# Minibinder mutations against a bacterial phospholipid-binding protein

The target was a bacterial phospholipid-binding protein. Its site consisted mostly of loops and was rich in aromatic residues and prolines.

Target sequence: MKARHLLPVLAAAITFPALSSPVMTLTSQDIQEGSRMAKHFVFNGFGCSGDNLSPQLSWNNAPKGTKSFAITAYDPDAPTGSGWWHWVALDIAADQHNVARGAAKQLKGVRELNNDYGFSGFGGACPPQGHGMHRYQFTVWALPFEKMEIPQGASNALVGFMLRANALEQATLTATYVNE

Starting binder, 68 residues: MRRFEELSEDVQAAILFAGAFQTDMMIPSKEEDPEAYEDFVREALQFAKDLGKIDEEEFEEALEYFGV

In silico complex, binder last:
Amino acid sequence: MKARHLLPVLAAAITFPALSSPVMTLTSQDIQEGSRMAKHFVFNGFGCSGDNLSPQLSWNNAPKGTKSFAITAYDPDAPTGSGWWHWVALDIAADQHNVARGAAKQLKGVRELNNDYGFSGFGGACPPQGHGMHRYQFTVWALPFEKMEIPQGASNALVGFMLRANALEQATLTATYVNE
Amino acid sequence: MRRFEELSEDVQAAILFAGAFQTDMMIPSKEEDPEAYEDFVREALQFAKDLGKIDEEEFEEALEYFGV
């Protein structure tokens, strides 16, 4: 038997019939996946003595059709039943792929919603003392519209649902912190 | 004491924030530790006042709602 039938099929399988676009990724000079955050990114108040700076974030490989980005910082381990939203930044221009350390409240054309501390911009980590390690999920969301429409009075949890429902792609970088 | 729904929108929002933040920080209930409860509620409402969410009169009204 000649193996000529297998070579054409195998060659077709090897010629990348499943070629796909690169996956969007989120990286940082300030935080690493699974690592404890430095005090720069910890809240200042309520027993926490950090600098309350938003971390530097970089992302790449946004999908075709991206017209804006959003950034969120979310603690799913907060015992509120809805987590704790530390940052909700909307309407980031599609040509922007980086935010500097401390960029919160410095981003032109970006709509920063009140975080769950009740102010616009970034509120740093402040988990309950002695309650163990919390996760802080920094997510960039690629969106198919330039401006996100938000219902008046929407909770940050509702905005998070709307981001997940509308995003073309998301990338998450998870940091940790414990307040001993 | 006025009913919650009779309070201004700004006072209602401050009360809801302090309650959510008390839960987030796992602060004991008034029955479990009244001193810790009062200290935290005052700090949380002072934070809302410092942000400009409520004024001094509204701050006192919110404290009254918490019974502190």
């Amino acid at each position: 038997m000649k193996a000529r039938h297998l070579l054409p099929v195998l060659a077709a399988a090897i010629t990348f019939p499943a070629l796909s676009s690169p996956v969007m990724t989120l990286t940082s000079q300030d935080i690493q996946e699974g690592s404890r955050m430095a005090k720069h990114f910890v809240f200042n108040g309520f027993g926490c003595s950090g600098d309350n700076l938003s971390p530097q974030l970089s992302w790449n490989n946004a999908p075709k059709g991206t017209k804006s980005f959003a950034i969120t910082a979310y603690d799913p381990d907060a015992p509120t039943g809805s987590g704790w939203w530390h940052w909700v930044a909307l309407d980031i221009a599609a040509d922007q792929h980086n935010v500097a350390r401390g960029a919160a409240k410095q981003l032109k054309g970006v709509r920063e919603l009140n975080n769950d501390y009740g102010f616009s911009g970034f509120g740093g980590a402040c988990p309950p003392q002695g309650h163990g390690m919390h996760r802080y999920q920094f997510t960039v969301w690629a969106l198919p519209f330039e401006k996100m429409e938000i219902p008046q009075g929407a909770s940050n949890a509702l905005v998070g649902f709307m981001l997940r429902a509308n995003a073309l792609e998301q990338a998450t970088l998870t940091a940790t912190y414990v307040n001993e | 004491m006025r009913r919650f729904e009779e309070l201004s929108e700004d006072v209602q929002a401050a009360i809801l924030f302090a309650g959510a933040f008390q839960t987030d920080m796992m602060i004991p209930s008034k029955e479990e530790d009244p001193e810790a409860y009062e200290d935290f509620v005052r700090e949380a409402l002072q934070f809302a006042k410092d942000l400009g969410k409520i004024d001094e009169e509204e701050f006192e009204e919110a404290l009254e709602y918490f019974g502190v």

The binder faced the site with two helices and the loop following each. Every design added one mutation to the template, meaning the best design up to that point. All structures and effects on binding came from computation rather than experiment.

## 1. Phe17Met

Computed binding went down with Phe17Met. In the template, this helix 1 phenylalanine rested against the target's Tyr117, whereas the mutant could not be placed reliably. A flexible methionine was probably a poor substitute for ring-to-ring contact.

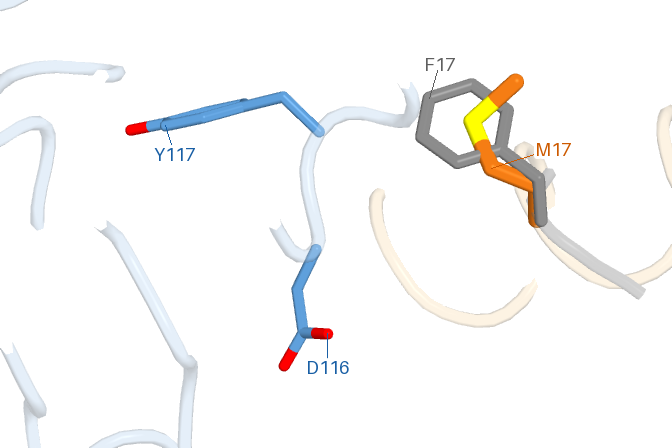
Phe17Met near the target's Asp116 and Tyr117, with the old side chain gray, the new one orange and target residues blue. The close-ups each come from a single predicted structure, whose polar contacts are dashed; the description keeps to bonds found in a majority of the models.

## 2. Leu51Tyr

Leu51Tyr was predicted to be harmful. The leucine, on helix 2, had touched the target's Phe119, and no dependable binding mode emerged with tyrosine. The longer, more rigid side chain may not have fitted there.

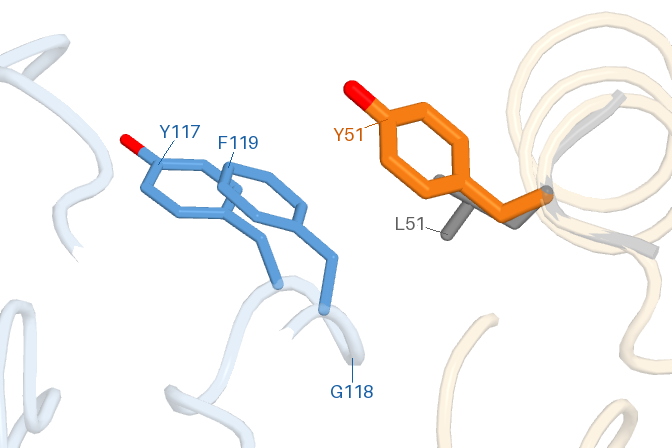
Leu51Tyr beside the target's Tyr117, Gly118 and Phe119.

## 3. Phe40Val

The modelled interaction got weaker with Phe40Val. The original ring reached from helix 2 to the target's Phe46. Valine, although hydrophobic, was probably too short to do so, but the mutant's placement was uncertain.

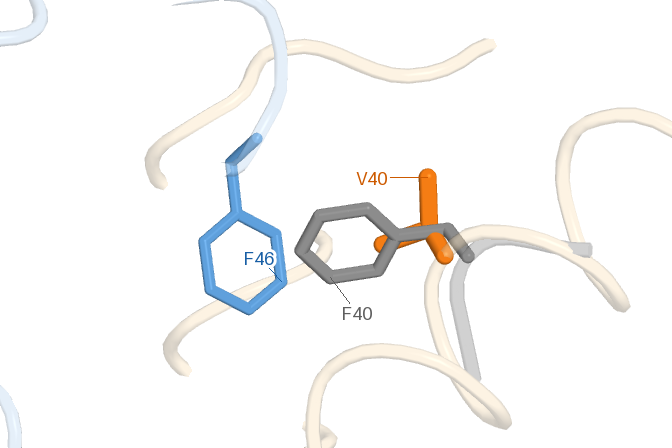
Phe40Val overlaid on the template's pose, with the target's Phe46.

## 4. Met26Asn

Met26Asn was expected to reduce affinity. From the loop after helix 1, methionine had lain against the target's Pro79, Pro128 and His131. Asparagine gave no convincing complex, perhaps because a short, polar amide could not cover those rings.

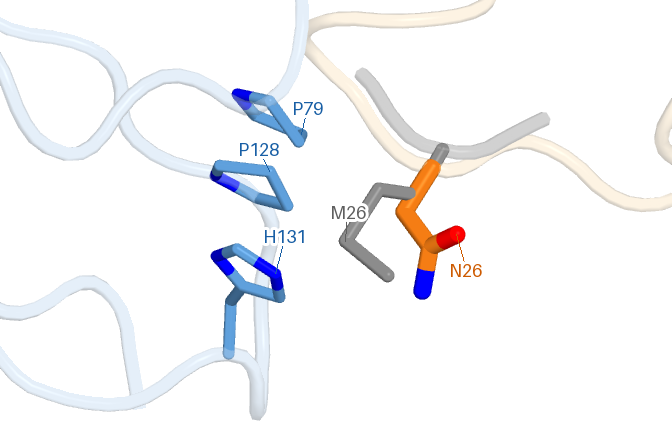
Met26Asn with the target's Pro79, Pro128 and His131.

## 5. Phe21Ser

Phe21Ser was predicted to diminish binding. This helix 1 ring had nestled among the target's Phe46, Trp84 and Tyr117. The mutant's position on the target was unresolved, but a small serine would presumably have left that aromatic cluster unfilled.

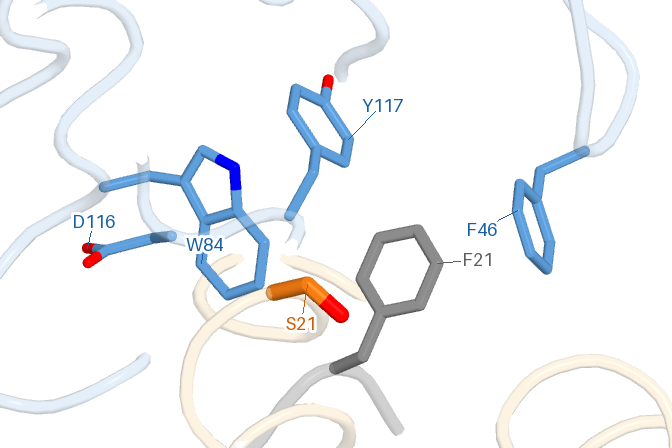
Phe21Ser superimposed on the template's pose, with the target's Phe46, Trp84, Asp116 and Tyr117.

## 6. Asp24Tyr

Asp24Tyr left computed binding about the same. On helix 1, tyrosine kept the aspartate's contacts with the target's Thr80 and Trp84 and also reached Ala78 and Pro79. Elsewhere, the binder's Glu43 gained a hydrogen bond to the backbone of target Phe46. The added contacts brought no clear benefit, and the mutation was not kept.

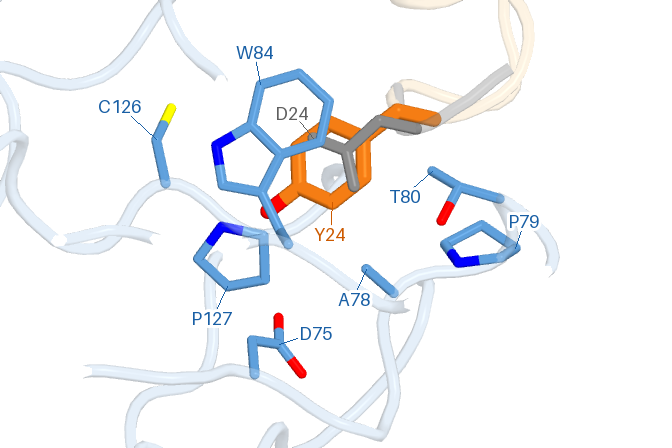
Asp24Tyr among target residues including Ala78, Pro79, Thr80 and Trp84.

## 7. Phe17Glu

With Phe17Glu, the modelled interaction got weaker. The ring that had met the target's Tyr117 gave way to a carboxylate, and no trustworthy arrangement was found. Together with the methionine result, this suggested a preference for an aromatic surface here. The starting binder remained the template.

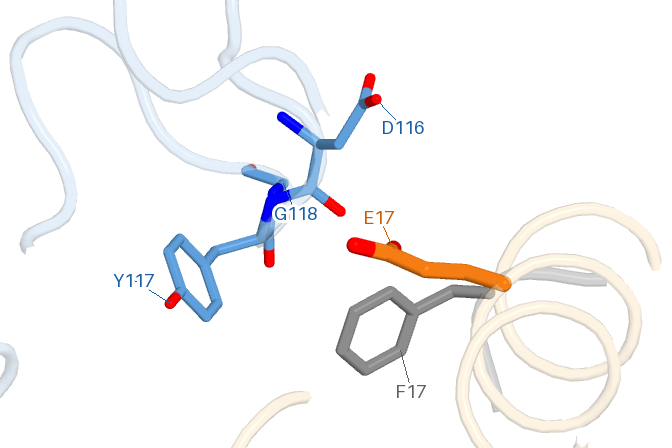
Phe17Glu overlaid on the template's pose, near the target's Asp116, Tyr117 and Gly118.

## 8. Lys53Asn

Lys53Asn was predicted to boost binding and was carried forward. In the loop after helix 2, both lysine and asparagine hydrogen-bonded to the backbone of the target's Gly118. The binder's Phe17 also gained contact with target Trp84. That extra packing, or the lower cost of ordering a shorter side chain, may have accounted for the gain.

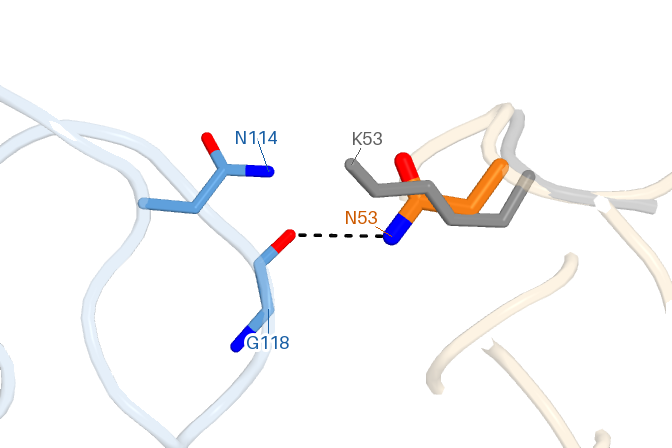
Lys53Asn with the target's Asn114 and Gly118.

## 9. Phe21Tyr

Computed binding went down sharply with Phe21Tyr. Phenylalanine had fitted against the target's Phe46, Trp84 and Tyr117, but one added hydroxyl left the binder without a reliable placement. The cluster probably offered that group too little room or no polar partner. As with serine, a plain hydrophobic ring seemed the better match.

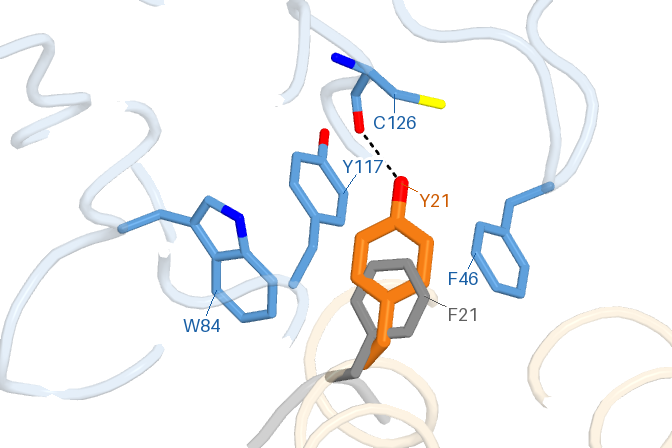
Phe21Tyr with the target's Phe46, Trp84, Tyr117 and Cys126.

## 10. Asp24His

Asp24His was expected to enhance affinity, and this design became the template. Aspartate had touched the target's Thr80 and Trp84 while sitting close to the negative charge of target Asp75. Histidine kept the Trp84 contact, exchanged Thr80 for Ala78 and hydrogen-bonded to the backbone of target Cys126. Relief of repulsion may have helped, but tyrosine had also removed the charge, on an earlier template, without clear benefit. The new hydrogen bond was therefore a plausible contributor.

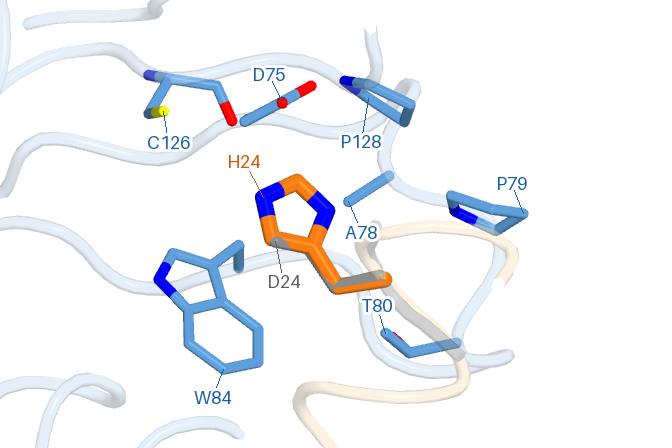
Asp24His among target residues including Asp75, Ala78, Thr80, Trp84 and Cys126.

## 11. Met25Phe

Met25Phe was predicted to be very harmful. At the end of helix 1, methionine had only grazed the target's Phe46, Cys126, Pro127 and Pro128, whereas phenylalanine pressed against Phe46 and Cys126. The binder's His24 traded target Ala78 for Thr80, and binder Glu43 gained a hydrogen bond to the Phe46 backbone. However, binder Phe17 lost both target Trp84 and Tyr117. The bulky ring apparently made its own contacts by displacing more valuable ones.

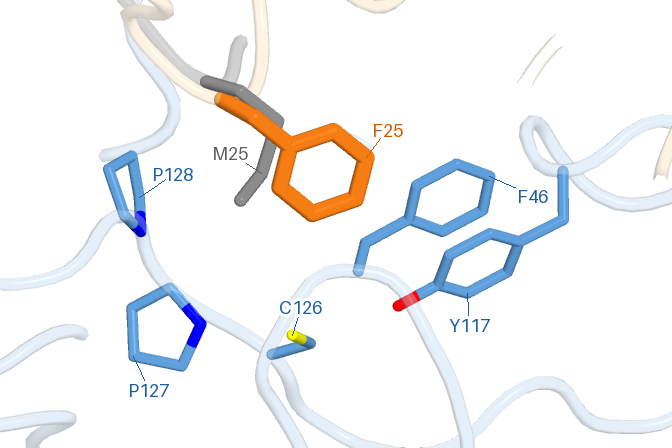
Met25Phe with the target's Phe46, Tyr117, Cys126, Pro127 and Pro128.

## 12. Thr23Glu

Computed binding went up with Thr23Glu, which joined the template. Threonine, on helix 1, had only brushed the target's Pro79 and Thr80, while glutamate settled against Thr80. No salt bridge appeared, so its longer reach may have mattered more than its charge.

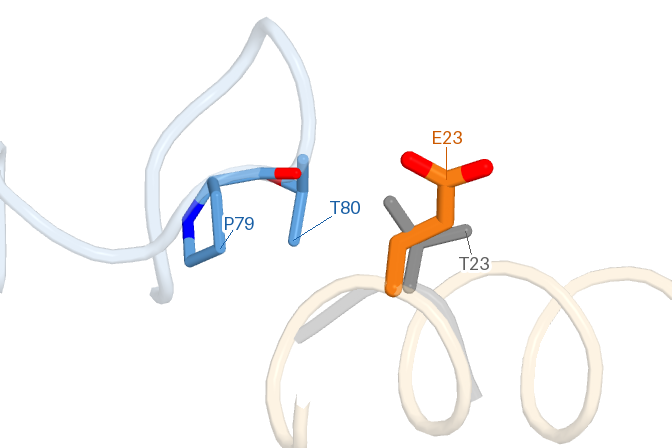
Thr23Glu beside the target's Pro79 and Thr80.

## 13. Gly19Glu

Gly19Glu was predicted to be harmless but offered no clear gain, so it was not retained. Neither residue made lasting contact with the target from this helix 1 position, which probably explained the indifference.

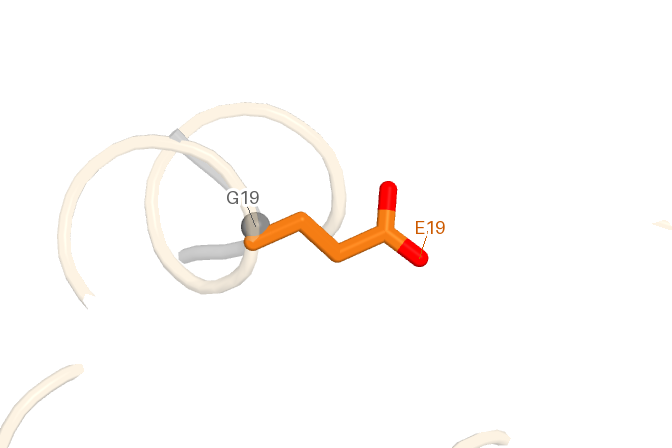
Gly19Glu, with no target residue near enough to be drawn.

## 14. Phe47Asp

The modelled interaction got much weaker with Phe47Asp. This helix 2 ring had contacted the target's Phe43, Phe46, Tyr117 and Phe119, and no credible complex emerged without it. Aspartate presumably sacrificed that packing while bringing a charge to a nonpolar patch.

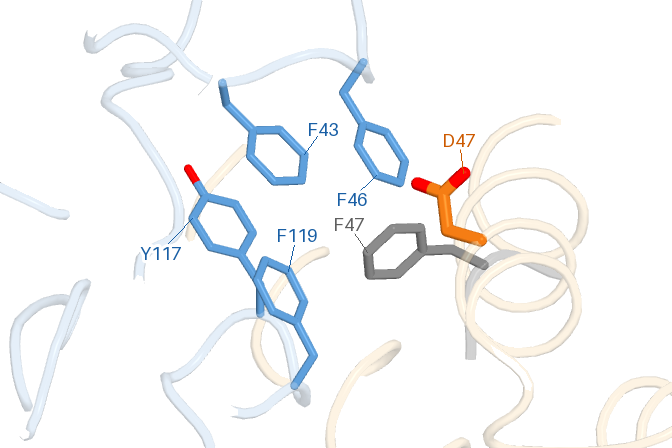
Phe47Asp with the target's Phe43, Phe46, Tyr117 and Phe119.

## 15. Met25Tyr

Met25Tyr was expected to reduce affinity greatly. Methionine had made only glancing contact with the target's Phe46, Cys126, Pro127 and Pro128, and the tyrosine mutant could not be positioned with confidence. Like the phenylalanine result, this suggested too little space for a rigid ring.

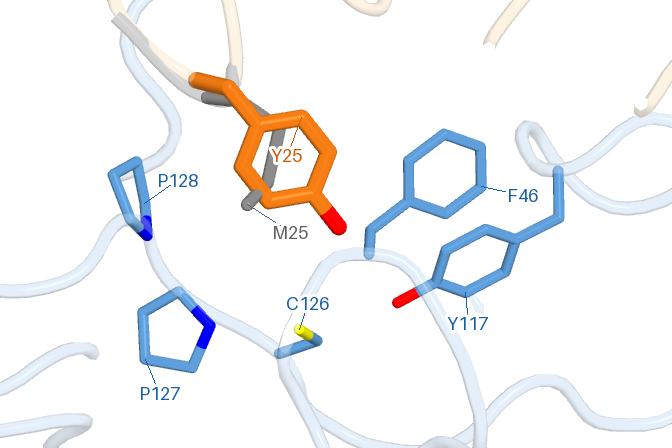
Met25Tyr with the target's Phe46, Tyr117, Cys126, Pro127 and Pro128.

## The final design and the target's preferences

Design 12 ranked best, combining Thr23Glu, Asp24His and Lys53Asn. Its computed binding was far stronger than the starting binder's, and its interface was predicted with confidence.

Final sequence: MRRFEELSEDVQAAILFAGAFQEHMMIPSKEEDPEAYEDFVREALQFAKDLGNIDEEEFEEALEYFGV

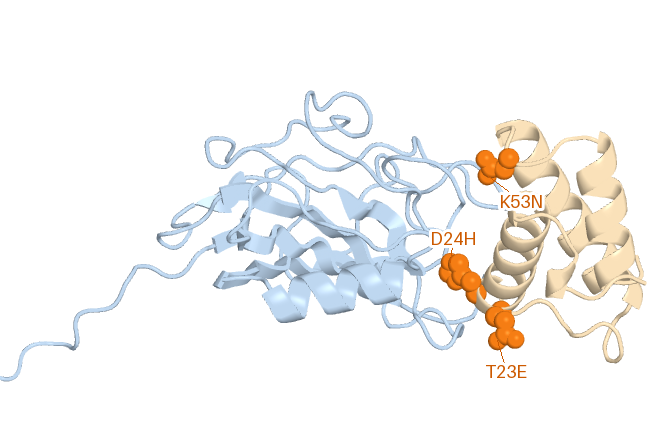
The final complex, with the target pale blue, the binder pale orange and side chains that differ from the start as orange spheres.

The predictions favored a hydrophobic core on the binder, with phenylalanines at positions 17, 21, 40 and 47 against the target's aromatic residues. Beside this core, they favored binder Leu51 against target Phe119, and the long, nonpolar binder Met26 against target Pro79, Pro128 and His131.

Around the edge, they favored polar binder residues of suitable reach: Glu23 against target Thr80, and His24 and Asn53 hydrogen-bonding to the target backbone at Cys126 and Gly118, respectively.

The predictions argued against making the binder's core rings smaller or more polar, even by a hydroxyl at position 21. They also disfavored a short amide at 26 and aromatic bulk at 25 or 51, even where the existing residue made only light contact.